Minibinder variants against a Corynebacterium aminotransferase

Target, an aminotransferase from Corynebacterium: MASDKTVVVTLLDPLATADDVKQLAATARQQGMGICVEPSLLHAIDAATKHAEQFPVVSWAGYPTGKHHVLIKASEARLAVQSGATMVIYVPDPASLIHTTGAAFIGEIVAAREAVPHPAQLAVLVDDTLLGEELRARAHEWLAKVGVDAVVSYSVGDHEKSGIPLYVLCDISEAPVHKAAGAHGVLVTGL

Starting binder: MSMIELTDAKLDRHFDRLAPELSQAARDQFKRLFAREREKFEPSFAADPEKTTNKFMYSLYKQSPEKNKDFLRALMWEFMFLGPD

Modelled complex:
């Protein structure tokens, strides 16, 4: 099989260093995979690698809780793009989904969209280990209205109905199961 | 070659390599399940080989006993991400 660019090796260890990122990026390039690191580590990926054709560079805004101020999360997303990210995974405040009007949730996603302008892609975490069925349905409905490029979750679940490409964040050993279940891509830890 | 196309002989080579500890009884049970699921999905294969193979693999995974799931995840990884040799 040819390499699959929808596999993204992901480093979320709080103790990760620039050297860890350099080693992981080299492995990702060798294996035909993308890389995902938190924004402060994007500098460790050299410029030639970041500009390589078809090399996904994924980063985060608001990880892990989404409880940072909206302006701070938007700034983190913008800086990630400026630092070479080709996709930013935005973590919304999960409590914003409780409000049935959607104003809070939609407002922060719109701010994130503005911070991550095309051609960079905006992904949004819909944490299906935290959110029940009703809140997940709201998230998918509102994300489709805003027009985000991807959703990140921990399983395929009922995401297929929205039509938005889904990445599943999982241990590398589970990646094939999630792909077979219908995920567009996987963010893999444990490599 | 997609995973749905594996013969019993090729499955045995994968068992020997990926899960030599599985008993012959466990291998035979897996092969029977594999053949049953292949028969279910094979009519759809020509129209959309990739989608049909994914559905076959997921259905096979969901129905496999826990003791065979480590083997099955490893096999699926090789076919989905590493490609033929």
């Amino acid at each position: 099989m040819a390499s699959d660019k929808t596999v993204v090796v992901t480093l979320l260890d709080p103790l990760a260093t620039a050297d860890d990122v350099k080693q992981l990026a080299a492995t990702a390039r060798q294996q035909g995979m993308g890389i995902c690191v938190e924004p402060s580590l994007l500098h460790a990926i050299d410029a030639a690698t970041k500009h390589a054709e078809q090399f996904p560079v994924v980063s985060w805004a608001g990880y892990p809780t989404g409880k940072h101020h909206v302006l701070i999360k938007a700034s983190e997303a913008r800086l990630a793009v400026q630092s070479g990210a080709t996709m930013v995974i935005y973590v919304p405040d999960p409590a914003s989904l409780i409000h049935t009007t959607g104003a809070a949730f939609i407002g922060e996603i719109v701010a994130a969209r503005e911070a991550v302008p095309h051609p960079a892609q905006l992904a949004v975490l819909v944490d299906d280990t935290l959110l029940g069925e009703e809140l997940r349905a709201r998230a998918h409905e509102w994300l489709a209205k805003v027009g985000v490029d991807a959703v990140v979750s921990y399983s395929v679940g009922d995401h297929e109905k929205s039509g938005i490409p889904l990445y599943v964040l999982c241990d590398i050993s589970e990646a094939p199961v999630h792909k077979a279940a219908g995920a567009h891509g996987v963010l893999v830890t444990g490599l | 070659m997609s995973m749905i196309e594996l013969t019993d002989a090729k499955l045995d080579r994968h068992f020997d390599r990926l899960a030599p500890e599985l008993s012959q009884a466990a291998r035979d049970q897996f092969k029977r399940l594999f053949a049953r699921e292949r028969e279910k999905f094979e009519p759809s294969f020509a129209a959309d080989p990739e989608k049909t193979t994914n559905k076959f693999m997921y259905s096979l995974y969901k129905q496999s006993p826990e003791k065979n799931k480590d083997f099955l995840r490893a096999l699926m990884w090789e076919f989905m991400f590493l490609g033929p040799d």

All structures and outcomes here are computed predictions, and binding has not been measured.

Step 1. Tryptophan goes in place of the binder's Pro84, a loop residue that only grazes Met1 of the target. The variant comes out about level with the starting design in the prediction, so the start remains the incumbent, the best design so far. Trp84 finds no lasting contact, which suggests that its large ring has no target surface to settle against.

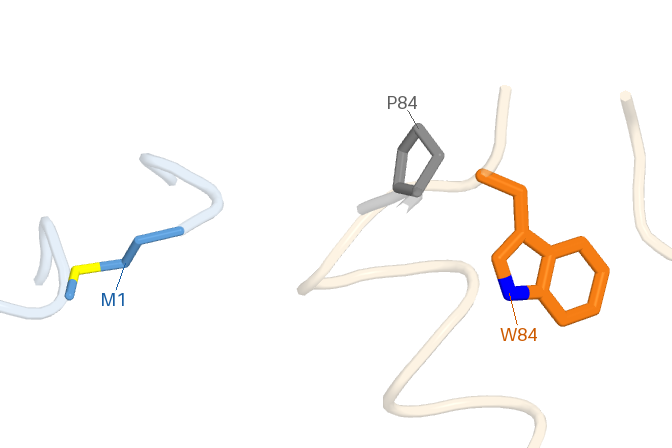
Tryptophan in place of Pro84 near target Met1, with the old side chain in gray, the new one in orange and target residues in blue. Only one of the repeated predictions is pictured each time, with dashes for its possible hydrogen bonds; the description keeps to bonds found in a majority of the models.

Step 2. The substitution is arginine in place of Lys31, which lies on the binder's second helix and has no steady contact with the target. Predicted stability is essentially unchanged, and the incumbent stays. Arg31 keeps the positive charge and likewise does not engage the target.

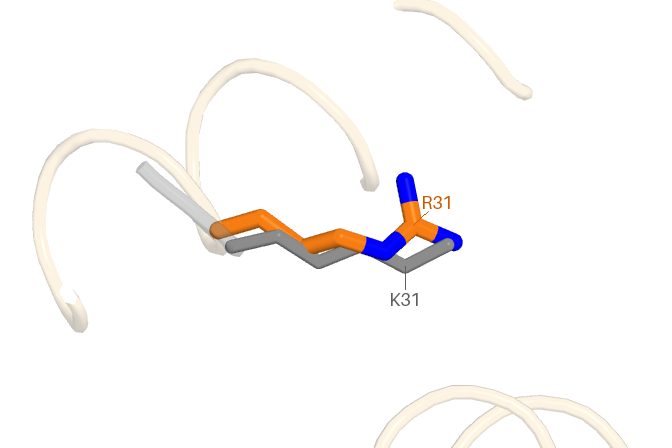
Arginine in place of Lys31, with no target residue near enough to draw.

Step 3. Methionine goes in place of Asn54, a residue of the binder's third helix that rests against target Ala180. This is predicted to stabilize the complex, and the variant becomes the incumbent. Met54 lies against the same alanine. A flexible, nonpolar side chain may suit the alanine's methyl group better than a polar amide does.

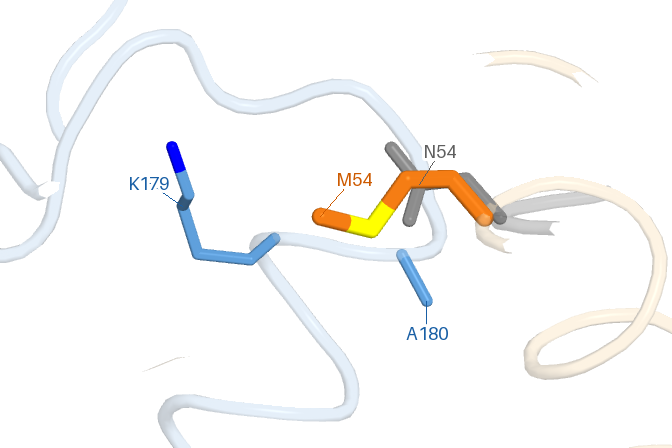
Methionine in place of Asn54, beside target Lys179 and Ala180.

Step 4. This step combines arginine in place of Met57 with glutamate in place of Arg73. Met57, on the third helix, just brushes target Ala180; Arg73, on the fourth, lies against target Glu174 and Val177 and forms a salt bridge with that glutamate. The variant comes out far behind in the prediction and is dropped. It cannot be placed on the target with confidence, so its contacts are unknown. Glu73 would put a negative charge opposite Glu174, a plausible cause, but the new charge at position 57 may also contribute.

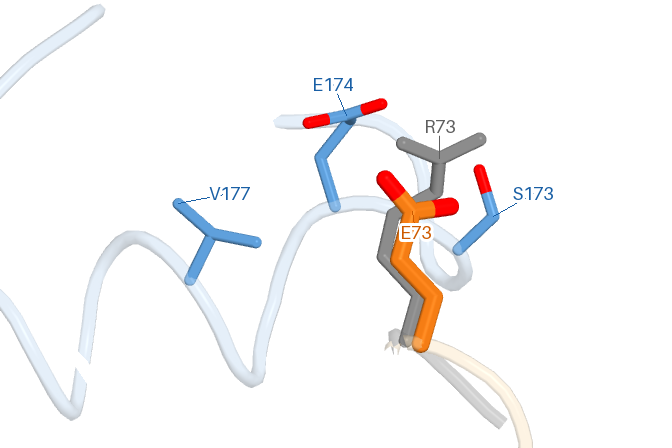
Glutamate in place of Arg73, overlaid on the incumbent's pose, with target Ser173, Glu174 and Val177.

Step 5. Lysine goes in place of Gln63, a third-helix residue with no persistent target contact. The prediction hardly moves, and the incumbent is kept. Lys63 has no steady partner on the target either, so the added charge probably matters little to the interface.

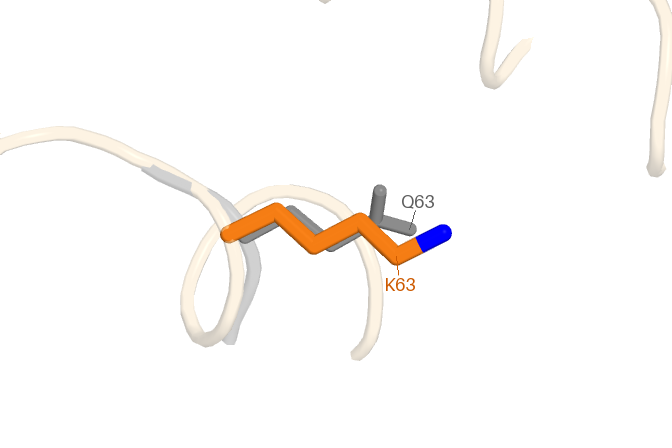
Lysine in place of Gln63, with no target residue within drawing range.

Step 6. The binder receives glutamine in place of Tyr58 and tyrosine in place of Gly83. From the third helix, Tyr58 covers Val177, Ala180 and Ala181 on a helical stretch of the target, while Gly83, in a loop, lightly touches target Lys5. Together the substitutions are predicted to destabilize the complex greatly, and neither is kept. Gln58 reaches only Ala181, and Tyr83 makes no lasting contact. Losing the aromatic ring over this nonpolar patch is the likelier cause, although the two changes are not tested apart.

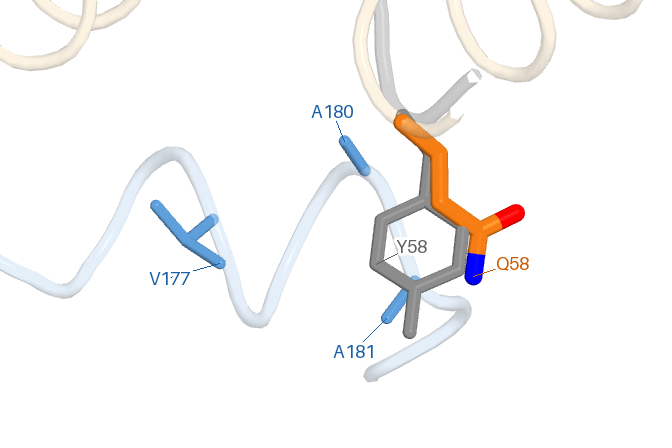
Glutamine in place of Tyr58, facing target Val177, Ala180 and Ala181.

Step 7. Proline goes in place of Arg73, the fourth-helix residue that pairs with target Glu174 and leans on Val177. In the prediction this variant falls far behind the incumbent, which stays. No reliable binding arrangement emerges. Proline cannot form the salt bridge, and it lacks the backbone hydrogen-bond donor that a helix relies on, so lost contacts, a distorted helix or both could be responsible.

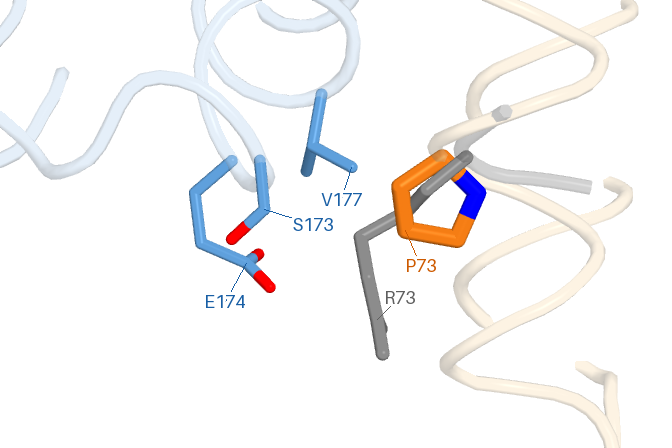
Proline in place of Arg73, near target Ser173, Glu174 and Val177.

Step 8. The substitutions are threonine in place of Met80 and alanine in place of Pro84. Met80, on the fourth helix, lies across target Pro176, Lys179 and Ala180, whereas Pro84 has no steady contact in the incumbent. The pair comes out ahead in the prediction and joins Met54 in the new incumbent. Thr80 touches only Lys179, and Ala84 does not engage the target, so the contacts do not explain the gain. A shorter side chain at position 80 might let its neighbors settle more easily, but neither substitution can be credited alone.

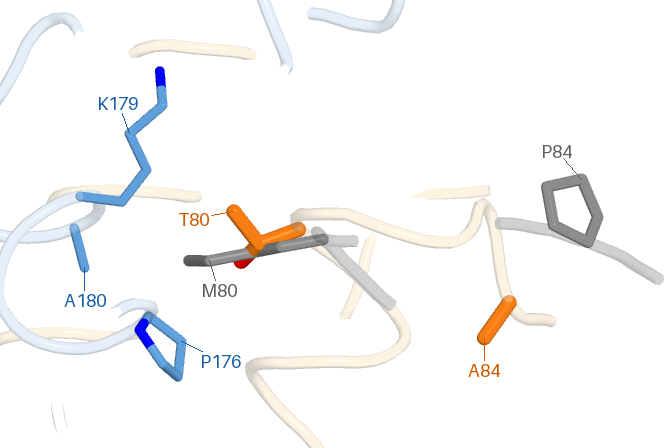
Threonine in place of Met80 and alanine in place of Pro84, with target Pro176, Lys179 and Ala180.

Step 9. Histidine goes in place of Tyr58, and glutamine in place of Met76. The tyrosine covers target Val177, Ala180 and Ala181, and the methionine reaches from the fourth helix to target Pro176 and Val177. A large destabilization is predicted, and the incumbent stands. The binder's position on the target becomes uncertain. Both new side chains are more polar and probably match this nonpolar surface poorly, though their shares of the loss are unknown.

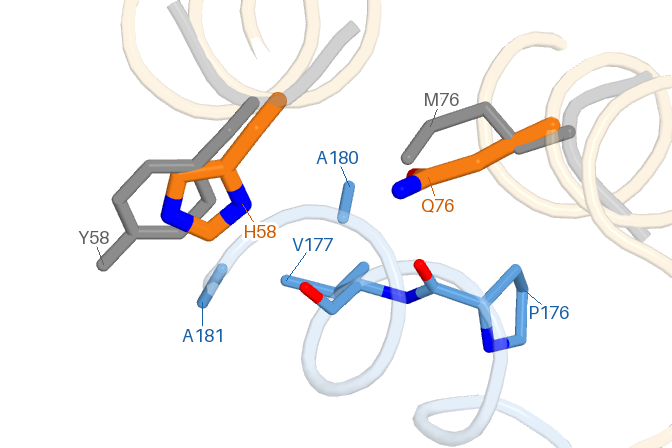
Histidine in place of Tyr58 and glutamine in place of Met76, overlaid on the incumbent's pose, with target Pro176, Val177, Ala180 and Ala181.

Step 10. This step pairs threonine in place of Tyr58 with serine in place of Trp77. Tyr58 sits over target Val177, Ala180 and Ala181; Trp77, on the fourth helix, meets the target's helical Ile172, Ala175 and Pro176 as well as Met33 in a loop. The variant comes out far behind in the prediction and is set aside. No dependable placement is found for it. Small hydroxyl-bearing side chains presumably cannot cover the hydrophobic surface that the rings buried, but the step does not show which ring matters more.

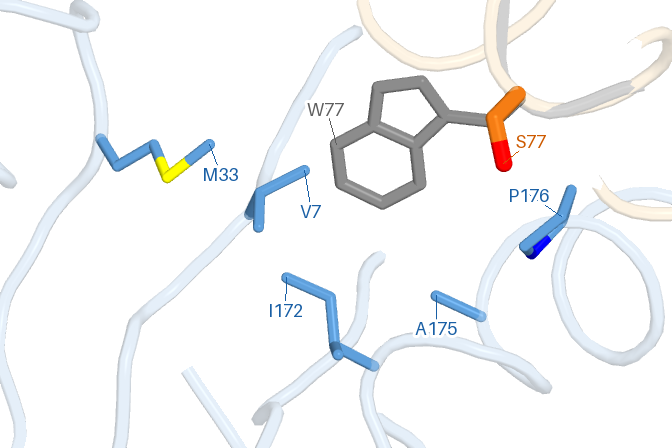
Serine in place of Trp77, overlaid on the incumbent's pose, with target Val7, Met33, Ile172, Ala175 and Pro176.

Step 11. Valine goes in place of Glu50, and glycine in place of Phe81. Glu50, on the third helix, has no steady target contact, while Phe81, on the fourth, nestles between Val7 on a target strand and the helical Ala175, Pro176 and Lys179. The combination is predicted to destabilize the complex severely and is not carried forward. Val50 makes no lasting contact, and Gly81 only grazes target Asp4. The binder shifts: its Leu82 moves onto Ala175, Pro176 and Lys179, while Trp77 loses target Met33 and Thr80 loses Lys179. Removal of the phenyl ring probably drives this rearrangement, with leucine an inadequate stand-in, although an effect of Val50 cannot be excluded.

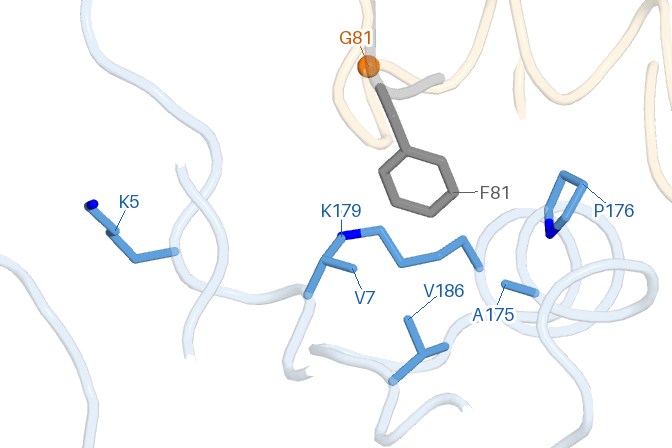
Glycine in place of Phe81, with target Lys5, Val7, Ala175, Pro176, Lys179 and Val186.

Step 12. Lysine again goes in place of Gln63, which still lacks a steady target contact in the incumbent carrying Thr80 and Ala84. The two designs come out roughly even in the prediction, and glutamine stays. As in step 5, Lys63 finds no target partner.

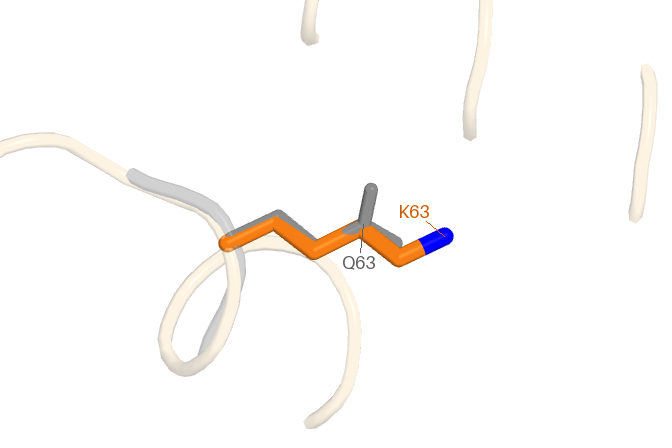
Lysine in place of Gln63, with no target residue close enough to show.

Step 13. The binder takes threonine in place of Met76 and serine in place of Phe81, both on the fourth helix. Met76 contacts target Pro176 and Val177, and Phe81 contacts target Val7, Ala175, Pro176 and Lys179. The prediction puts the variant far behind, leaving the incumbent as it is. Its placement is too uncertain for new contacts to be read. Short polar side chains probably strip away the hydrophobic cover around Pro176, in keeping with steps 9 and 11, though again neither position is isolated.

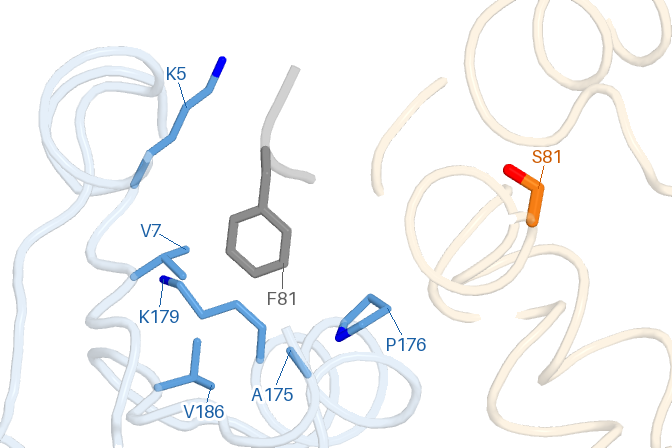
Serine in place of Phe81, overlaid on the incumbent's pose, with target Lys5, Val7, Ala175, Pro176, Lys179 and Val186.

Step 14. Tryptophan goes in place of Leu82, a fourth-helix residue with no lasting target contact in the incumbent. It is predicted to destabilize the complex, so leucine is retained. Trp82 merely brushes target Gln31, which does not account for the loss. The bulky ring may be awkward to accommodate at the rim of the interface.

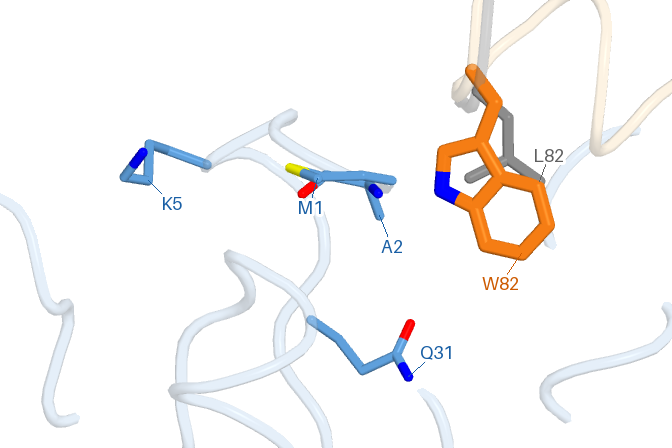
Tryptophan in place of Leu82, with target Met1, Ala2, Lys5 and Gln31.

Step 15. The substitutions are lysine in place of Arg73 and glycine in place of Leu82. Arg73 forms the salt bridge to target Glu174 and touches Val177, while Leu82 has no steady partner. Predicted stability stays about the same, and the incumbent holds. Lys73 preserves both the salt bridge and the Val177 contact, and the binder's Phe81 gains a contact with Val186 on a target strand. Set beside steps 4 and 7, this suggests that either long, positive side chain serves at position 73, and that the leucine at 82 is dispensable.

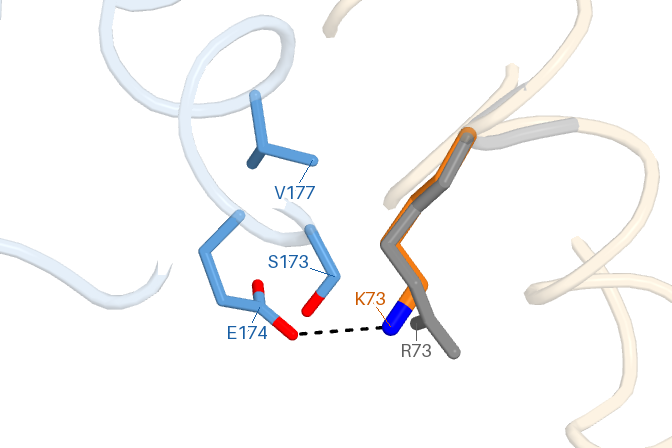
Lysine in place of Arg73, beside target Ser173, Glu174 and Val177.

Step 16. Asparagine goes in place of Met54, restoring the starting residue where methionine now rests on target Lys179 and Ala180. The variant comes out about level in the prediction, and the incumbent keeps Met54. Asn54 touches only Ala180. The advantage of methionine in step 3 does not reappear, so it may depend on the residues at positions 80 and 84; the contacts alone do not explain the difference.

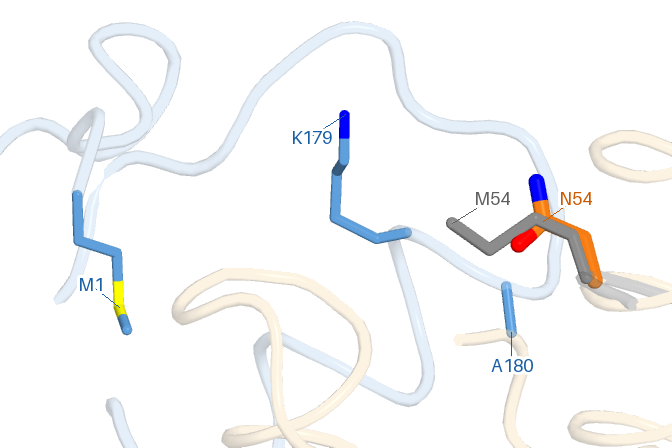
Asparagine in place of Met54, with target Met1, Lys179 and Ala180.

The best design overall is the incumbent from step 8, with methionine in place of Asn54, threonine in place of Met80 and alanine in place of Pro84. It comes out far ahead of the start in the prediction, and its interface is modelled with confidence.

Final binder: MSMIELTDAKLDRHFDRLAPELSQAARDQFKRLFAREREKFEPSFAADPEKTTMKFMYSLYKQSPEKNKDFLRALMWEFTFLGAD

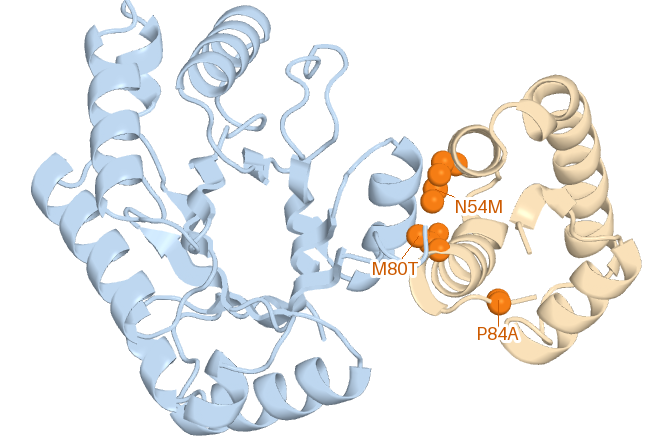
The whole final complex, with the target in pale blue, the binder in pale orange and the side chains that differ from the start as orange spheres.

The predictions favor a binder whose third and fourth helices cover the target's largely nonpolar helical surface from Ile172 to Ala181. Aromatic side chains appear to carry much of this interface: Tyr58 over target Val177, Ala180 and Ala181, Trp77 between that helical surface and Met33, and Phe81 between it and Val7. Met76 adds hydrophobic cover on target Pro176 and Val177, and Tyr61, which is never varied, also rests on Val177. Every variant with smaller or more polar residues at binder positions 58, 76, 77 or 81 falls far behind, although all of that evidence comes from paired substitutions.

At binder position 73 the predictions favor arginine or lysine opposite target Glu174. They also favor threonine at 80 together with alanine at 84, and with that pair present, methionine and asparagine do about equally well at 54. The substitutions tried at 31 and 63, away from the interface, make little difference. The changes to avoid, as modelled, are loss of the aromatic and hydrophobic cover, proline or probably a negative charge at 73, and a bulky tryptophan at 82.